# Shaping a nanobody against a bacterial acyl-CoA-binding protein

The surface covered by this nanobody lay across two neighbouring stretches of an acyl-CoA-binding protein from Deinococcus, each running from a loop into a helix. It mixed hydrophobic side chains and exposed backbone with a few charges. Every structure here was a prediction, and every judgement of binding was drawn from those structures without any measurement.

Target sequence: MTPFEQAQLDVKTLTRKPGVPELLQLYALYKQGSLGDVQGDRPRGFDLAGGAKFDAWAALSGTPPEQAQEEYVALVMKLRAAELSVMD

Starting nanobody, 125 residues: QVQLQESGGGLVQAGGSLRLSCAASGHTSSIYIMGWFRQAPGKEREFVGAIIPELGTTSYADSVKDRFTISRDNAKNTVYLEMNNLKPEDTAVYYCAASRSFGDLDSDGKPYDYWGQGTQVTVSS

Backbone model:
Amino acid sequence: MTPFEQAQLDVKTLTRKPGVPELLQLYALYKQGSLGDVQGDRPRGFDLAGGAKFDAWAALSGTPPEQAQEEYVALVMKLRAAELSVMD
Amino acid sequence: QVQLQESGGGLVQAGGSLRLSCAASGHTSSIYIMGWFRQAPGKEREFVGAIIPELGTTSYADSVKDRFTISRDNAKNTVYLEMNNLKPEDTAVYYCAASRSFGDLDSDGKPYDYWGQGTQVTVSS
Repeated sequence: MTPFEQAQLDVKTLTRKPGVPELLQLYALYKQGSLGDVQGDRPRGFDLAGGAKFDAWAALSGTPPEQAQEEYVALVMKLRAAELSVMD
Repeated sequence: QVQLQESGGGLVQAGGSLRLSCAASGHTSSIYIMGWFRQAPGKEREFVGAIIPELGTTSYADSVKDRFTISRDNAKNTVYLEMNNLKPEDTAVYYCAASRSFGDLDSDGKPYDYWGQGTQVTVSS
């Protein structure tokens, strides 16, 4: 299991919901690391969450997938560390 | 549990303005999106607009885009729908809705989980 694959499992163990900025960054890094640069049509305006996700992914255009995977792992580790620190 | 309470509805002349409020209470930290919907008698409920309160980002149905504005007061856990240049076809029960989901990180599911009881807006000609 790659670090990127492990981080995808680890993010599901968070007990506190991330804020919207963190959710958008997690989504964008996951997509960039998995598929590369943004593709497809931006969702219609009534799909507010979908539009924000698309835009966050688009903002990562040009980032190599391997780098996006590393940043995804780091963000998940940061969020998990923040939860463990509060518990101590 | 989240409870939503709309207020501010009433009777208004065509061309007039009205501001609706939706106050959220309970576990409000779990809410990512708040939306406004409306339903006229005998018609399907339709989307009016929505906001991501943490960001302030909004989106509107085409039929209201130039006339309605959504804003928020995060300290009060309240969103507003400011309706201007009202028309008789805007007559409906207006519902506030909230979503605990920003969708799965790998999907675009977006159900609204909580709904208010609605407030009547009547626009007379």

Residues are numbered sequentially along each chain, without an antibody numbering scheme. In the starting model, the nanobody's CDR1 loop met the target around K17, CDR2 reached V20, G45 and L48, and CDR3 extended across L24, A49 and K53. Each trial made one or more replacements in the working design, the best nanobody up to that point, and was compared with it.

## Trial 1: E54Q

Following E54Q in CDR2, the complex showed essentially unchanged predicted binding. The glutamate had rested against target G19, V20 and P21 and hydrogen-bonded to the V20 backbone. Glutamine, similar in shape but neutral, kept the bond and the V20 packing, which may have sufficed, although binder L105 also left target Y27. E54 was retained.

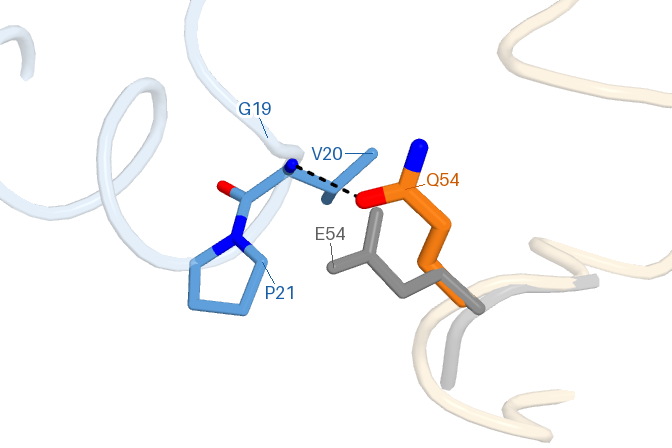
E54Q beside target G19, V20 and P21, with the old side chain in gray, the new one in orange and the target's residues in blue. Each close-up shows one of several predicted models, with close polar atoms joined by dashes; the text counts only contacts that most of the models share.

## Trial 2: L55F and F102L

With L55F in CDR2 and F102L in CDR3, the modelled complex seemed far more loosely bound. Binder L55 had touched target V20, while the F102 ring had lain among target V20, L24, A49 and K53. The variant could not be placed reliably. Both replacements preserved hydrophobicity, suggesting that shape mattered, but their effects could not be separated. Both were dropped.

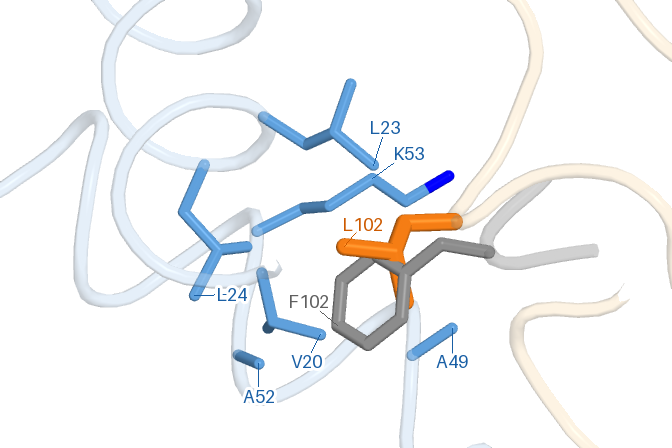
F102L with target V20, L23, L24, A49, A52 and K53.

## Trial 3: E54P

E54P, when compared with the working design, produced looser predicted binding. No dependable arrangement of the complex emerged. Proline lacks a side chain able to hydrogen-bond to the target's V20 backbone, as glutamate and glutamine both had, and its ring may also have distorted CDR2. It was discarded.

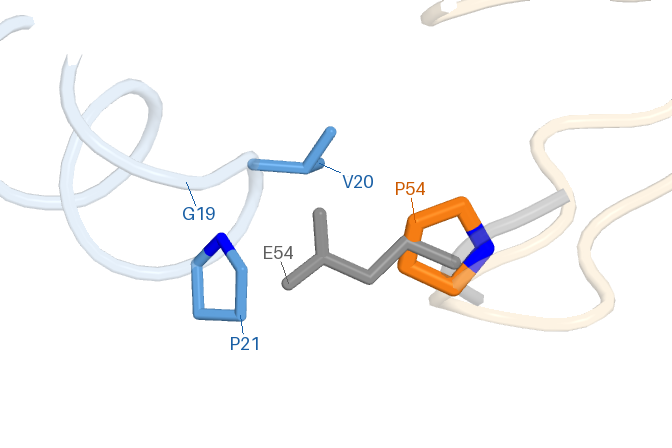
E54P with target G19, V20 and P21.

## Trial 4: S30G and G103R

Adding S30G in CDR1 and G103R in CDR3 was expected to make binding tighter. Position 30 went from a backbone hydrogen bond with target K17 to a glancing contact. At 103, glycine had grazed target K53, and arginine only brushed K53 and A49. Binder L105 lost its contact with target Y27. These changes did not explain the gain, and neither replacement could be credited alone. Both entered the working design.

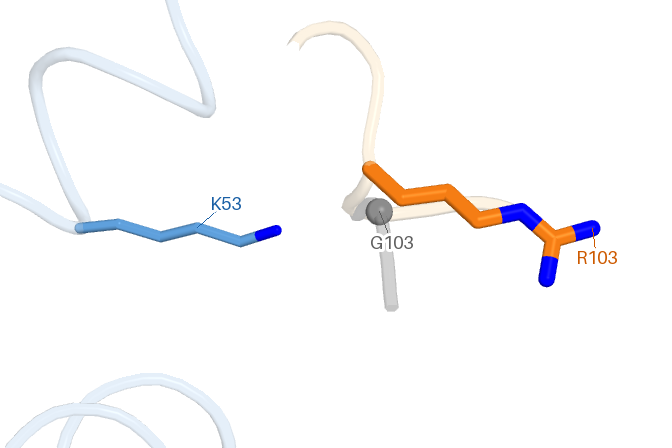
G103R with target K53.

## Trial 5: R100I

Following R100I in CDR3, the complex showed improved predicted binding. Both residues hydrogen-bonded to target K17 through their backbone, so the contacts revealed no cause. Removing a positive charge near that lysine may have eased repulsion, or the branched isoleucine may have steadied the loop. I100 was carried forward.

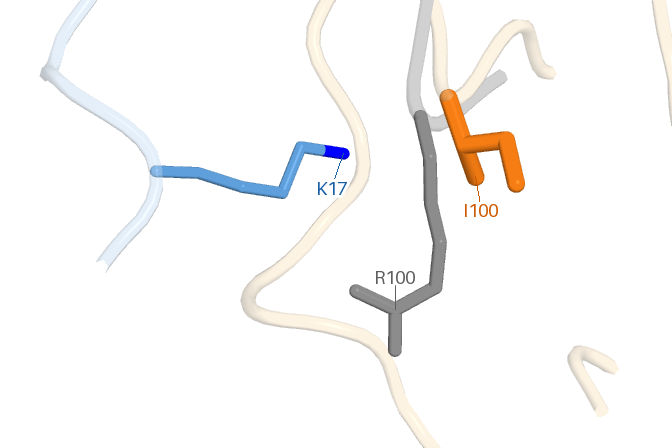
R100I with target K17.

## Trial 6: E54Q

With E54Q, now tested alongside G30, I100 and R103, the modelled complex seemed more loosely bound. As in trial 1, glutamine kept its hydrogen bond and packing at target V20 but gave up G19 and P21. The same local change thus had a different outcome, suggesting that its cost depended on the rest of the binder. E54 stayed.

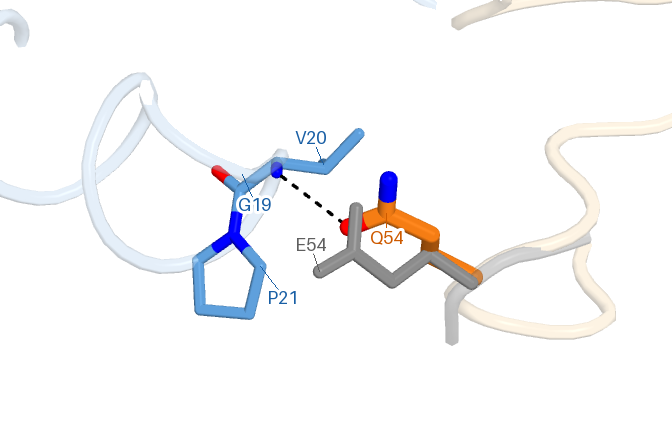
E54Q with target G19, V20 and P21.

## Trial 7: I51K

I51K in CDR2, set against the working design, produced much looser predicted binding. Either residue only skimmed target L48, but the surroundings changed. Binder I33 and S59 gained contact with target L48, and binder L55 with target L24, while binder G30 and Y32 lost their hold on target K17 and P18. Position 51 usually faces into a nanobody's fold, so a charge there may have displaced the loops. The lysine was rejected.

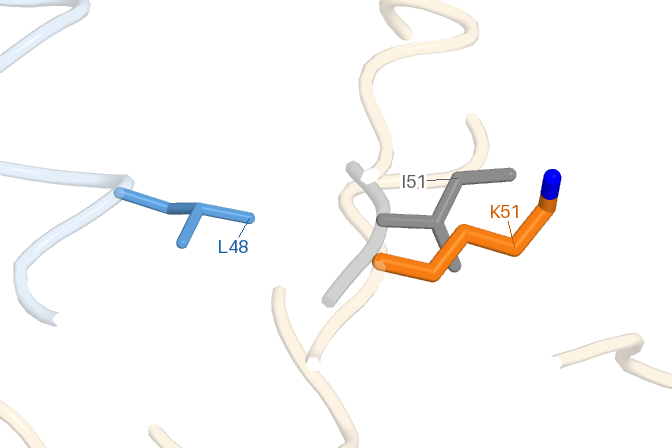
I51K with target L48.

## Trial 8: T58M

Adding T58M in CDR2 was expected to make binding much weaker. The threonine had made only marginal contact with target L48, and the variant's position on the target was uncertain. Lost contacts could hardly account for this, though threonine may have supported the strand carrying binder S59, which bonded to the target's G45 backbone. T58 was kept.

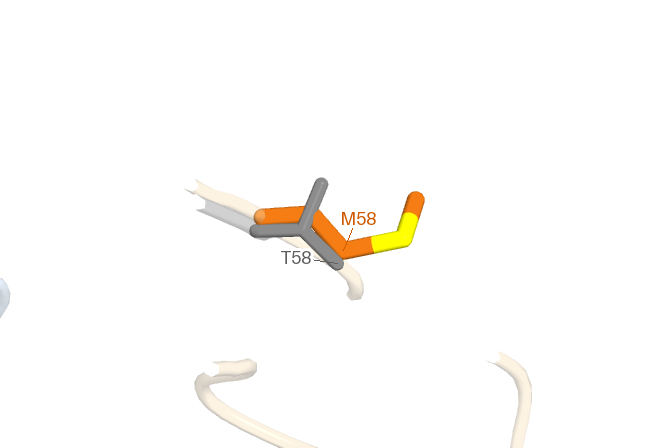
T58M, with no target residue near enough to be drawn.

## Trial 9: L105A

Following L105A in CDR3, the complex showed improved binding in the prediction. The leucine had begun against target L26 and Y27, but by this stage its contact was a backbone hydrogen bond to target D47. Alanine preserved that bond. Trimming a hydrophobic side chain that no longer had a packing partner plausibly let the loop settle more easily. A105 joined the working design.

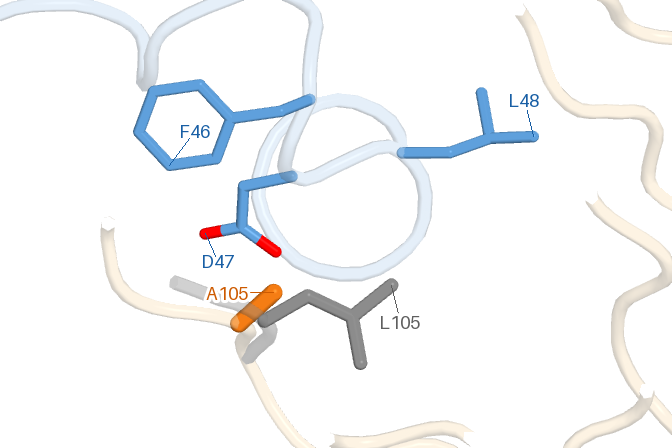
L105A with target F46, D47 and L48.

## Trial 10: G109R

With G109R in CDR3, the modelled complex seemed much more loosely bound. Neither residue made lasting contact with the target, so the interface offered no explanation. Glycine permits backbone angles that other residues resist, and the loop may have needed that freedom. G109 remained.

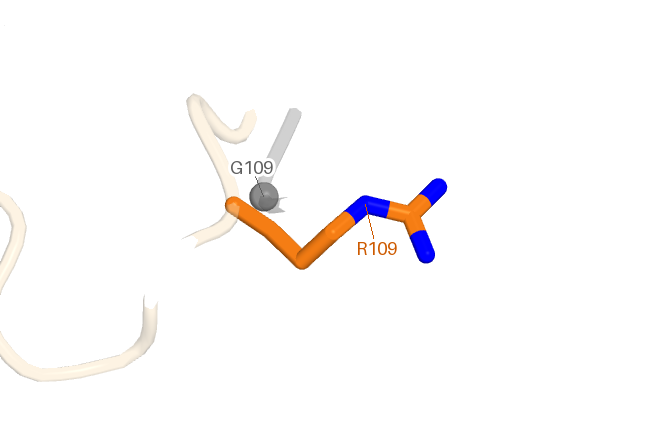
G109R, with no target residue within drawing range.

## Trial 11: F102G and R103L

F102G and R103L together produced far looser predicted binding than the working design. Glycine kept the backbone hydrogen bond to target K53 but lost the ring's packing against target V20, L23, L24, A49 and K53. Leucine at 103 moved against V20, A49 and K53, apparently an inadequate substitute. Binder D104 and A105 gained contacts, while G30, F47 and E54 lost some. Blame could not be divided between the replacements, and neither was adopted.

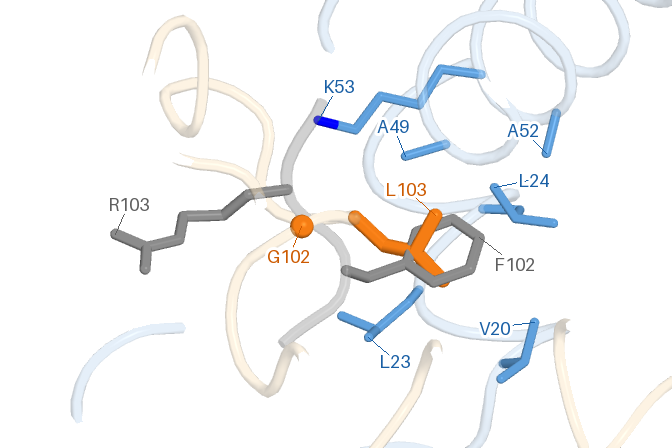
F102G and R103L with target V20, L23, L24, A49, A52 and K53.

## Trial 12: I33V and F102E

Adding I33V in CDR1 and F102E in CDR3 was expected to weaken binding greatly. Valine touched target L48 as well as A49, and glutamate traded the ring's packing for a salt bridge with target K53. The nanobody shifted: its Y32 and Y112 found new contacts at target A49 and F46, respectively, while CDR1 came away from target K17 and P18. The salt bridge seemed a poor exchange, although valine's share was unknown. Both were set aside.

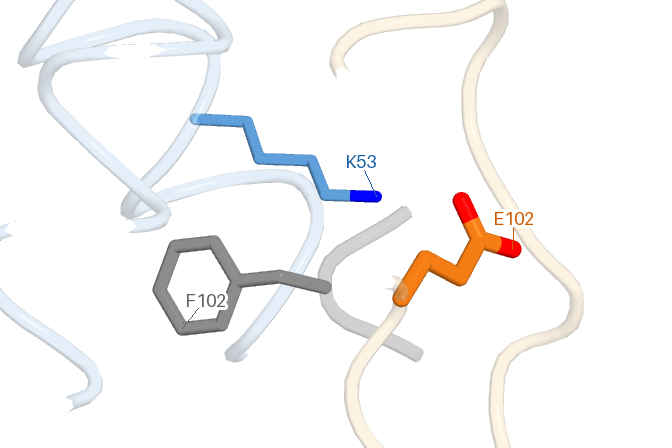
F102E with target K53, the old binder laid onto the new pose.

## Trial 13: G30Y and R103Y

Following G30Y and R103Y, the complex showed severely impaired predicted binding. Binder G30 had by now regained a backbone hydrogen bond to target K17, and binder R103 lay lightly against target A49 and K53. The variant had no trustworthy placement. Either bulky ring might have crowded the interface or reshaped its loop, and neither was kept.

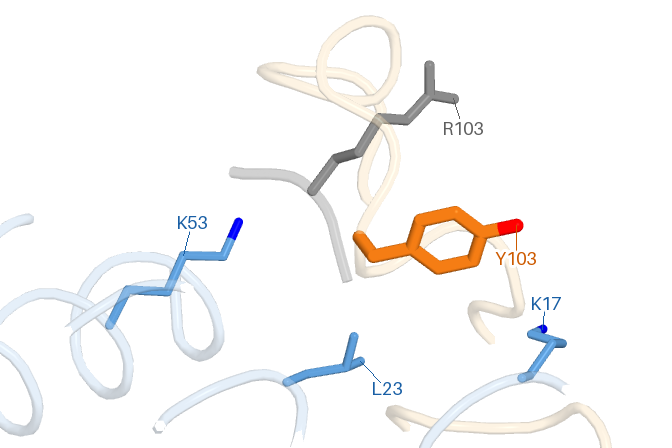
R103Y with target K17, L23 and K53, the variant laid onto the earlier design's pose.

## Trial 14: I52L

With I52L in CDR2, the modelled complex seemed about as tightly bound. Isoleucine had bridged target V20 and L48, whereas leucine touched only L48. Binder S59 gained packing at target G45, and binder I33 left target A49. An equally sized aliphatic side chain appeared to serve here, but offered no clear advantage, so I52 stayed.

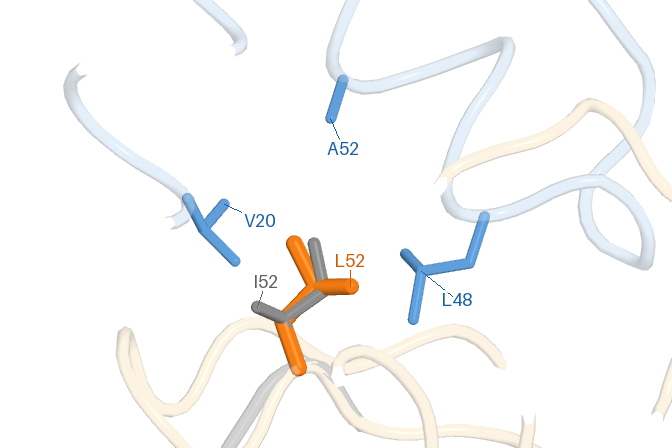
I52L with target V20, L48 and A52.

## Trial 15: I100R

I100R, which restored the original arginine, produced looser predicted binding than the working design. Its backbone bond to target K17 persisted, but that of binder G30 disappeared. Binder I33 and F47 also lost contacts, while S59 gained some at target F46 and L48. The result agreed with trial 5 and again fitted a penalty for positive charge near target K17. I100 was retained.

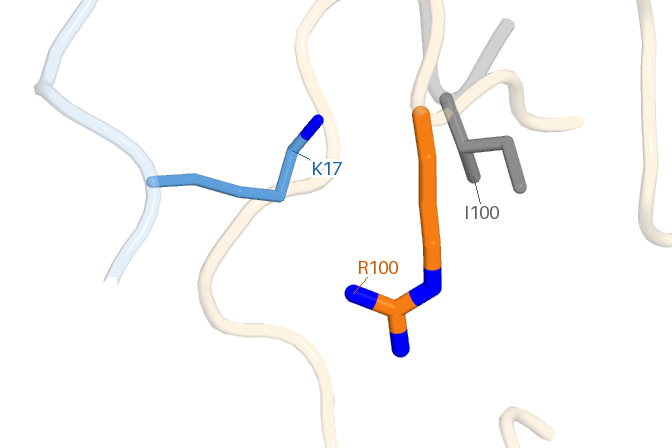
I100R with target K17.

## Trial 16: Y32I

Adding Y32I in CDR1 was expected to make binding far weaker. Tyrosine had nestled against target K17, V20 and L23 while hydrogen-bonding to the P18 backbone. Isoleucine scarcely reached those side chains and could not supply the bond. Binder F47 also left target G45, and binder E54 no longer sat near the like-charged target E22. The tyrosine's reach and hydroxyl both probably mattered, and Y32 stayed.

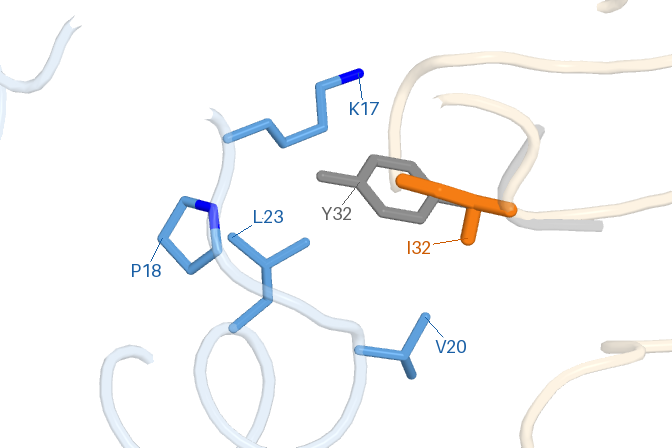
Y32I with target K17, P18, V20 and L23.

## Trial 17: F102E

Following F102E, this time alone, the complex showed greatly impaired predicted binding. The model gave no convincing orientation for the variant. Glutamate was therefore damaging without the I33V of trial 12, probably because it put a charge where the ring had covered target V20, L23, L24 and A49. It was not adopted.

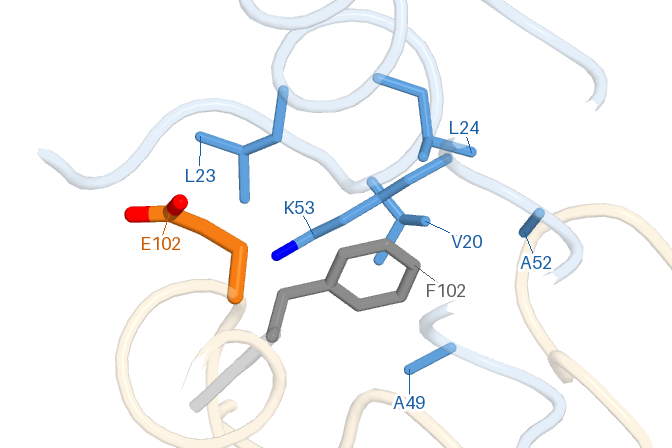
F102E with target V20, L23, L24, A49, A52 and K53.

## Trial 18: D106W

With D106W in CDR3, the modelled complex seemed far more loosely bound. Aspartate had only grazed target F46, and tryptophan lay firmly against it. Binder S59 also gained contacts, but binder F47, A50 and L55 separated from target G45, L48 and P21, respectively. The large ring may have won its contact by disturbing the wider fit. D106 was kept.

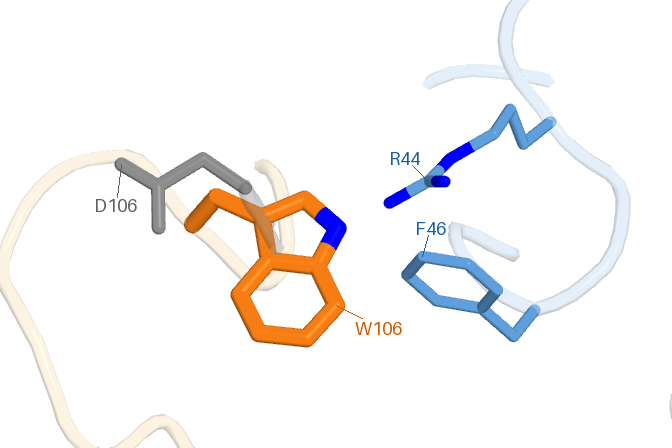
D106W with target R44 and F46.

## Trial 19: F102N

F102N, when compared with the working design, produced much looser predicted binding. The variant could not be positioned with any assurance. Asparagine is neutral, so the charge of glutamate was unlikely to be the whole problem at this position. The shared loss was a broad hydrophobic ring against target V20, L23, L24 and A49. F102 remained.

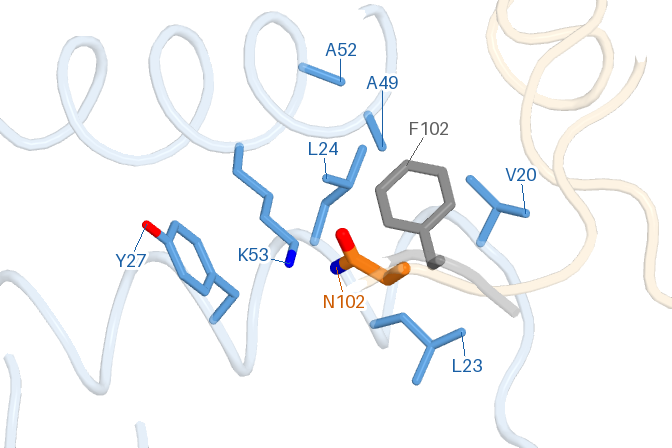
F102N with target V20, L23, L24, Y27, A49, A52 and K53.

## The resulting design

The best design was the one reached in trial 9, carrying S30G, R100I, G103R and L105A. Its predicted binding was far better than that of the starting nanobody, although the modelled interface was only moderately certain.

Final sequence: QVQLQESGGGLVQAGGSLRLSCAASGHTSGIYIMGWFRQAPGKEREFVGAIIPELGTTSYADSVKDRFTISRDNAKNTVYLEMNNLKPEDTAVYYCAASISFRDADSDGKPYDYWGQGTQVTVSS

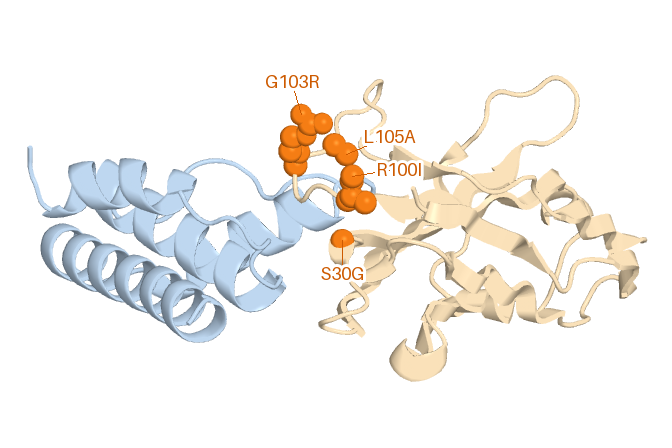
The whole final complex, with the target in pale blue, the binder in pale orange and the side chains that differ from the start as orange spheres.

## What the target asked of a binder

The predictions favored two aromatic anchors on the binder: phenylalanine at 102, covering target V20, L23, L24, A49 and the stem of K53, and tyrosine at 32, lying against target K17, V20 and L23 and bonding to the P18 backbone. Around them, binder I33 met target A49, binder F47 met target G45 and F46, and binder L55 met target V20 and P21. Binder position 52 accepted isoleucine or leucine against target L48.

Polar contacts often involved backbone. The models favored glutamate at binder position 54, bonded to the target's V20 backbone, and isoleucine over arginine at 100, near target K17. Alanine was preferred to leucine at binder position 105, where the backbone bonded to target D47, and G30 and R103 were supported only as a pair. Binder D104 formed a salt bridge with target K53, but its importance was untested.

The predictions argued against polar residues at binder position 102, isoleucine at 32, proline at 54 and tryptophan at 106. They also favored keeping binder I51, T58 and G109, which had little or no contact with the target but may have held the binding loops in shape.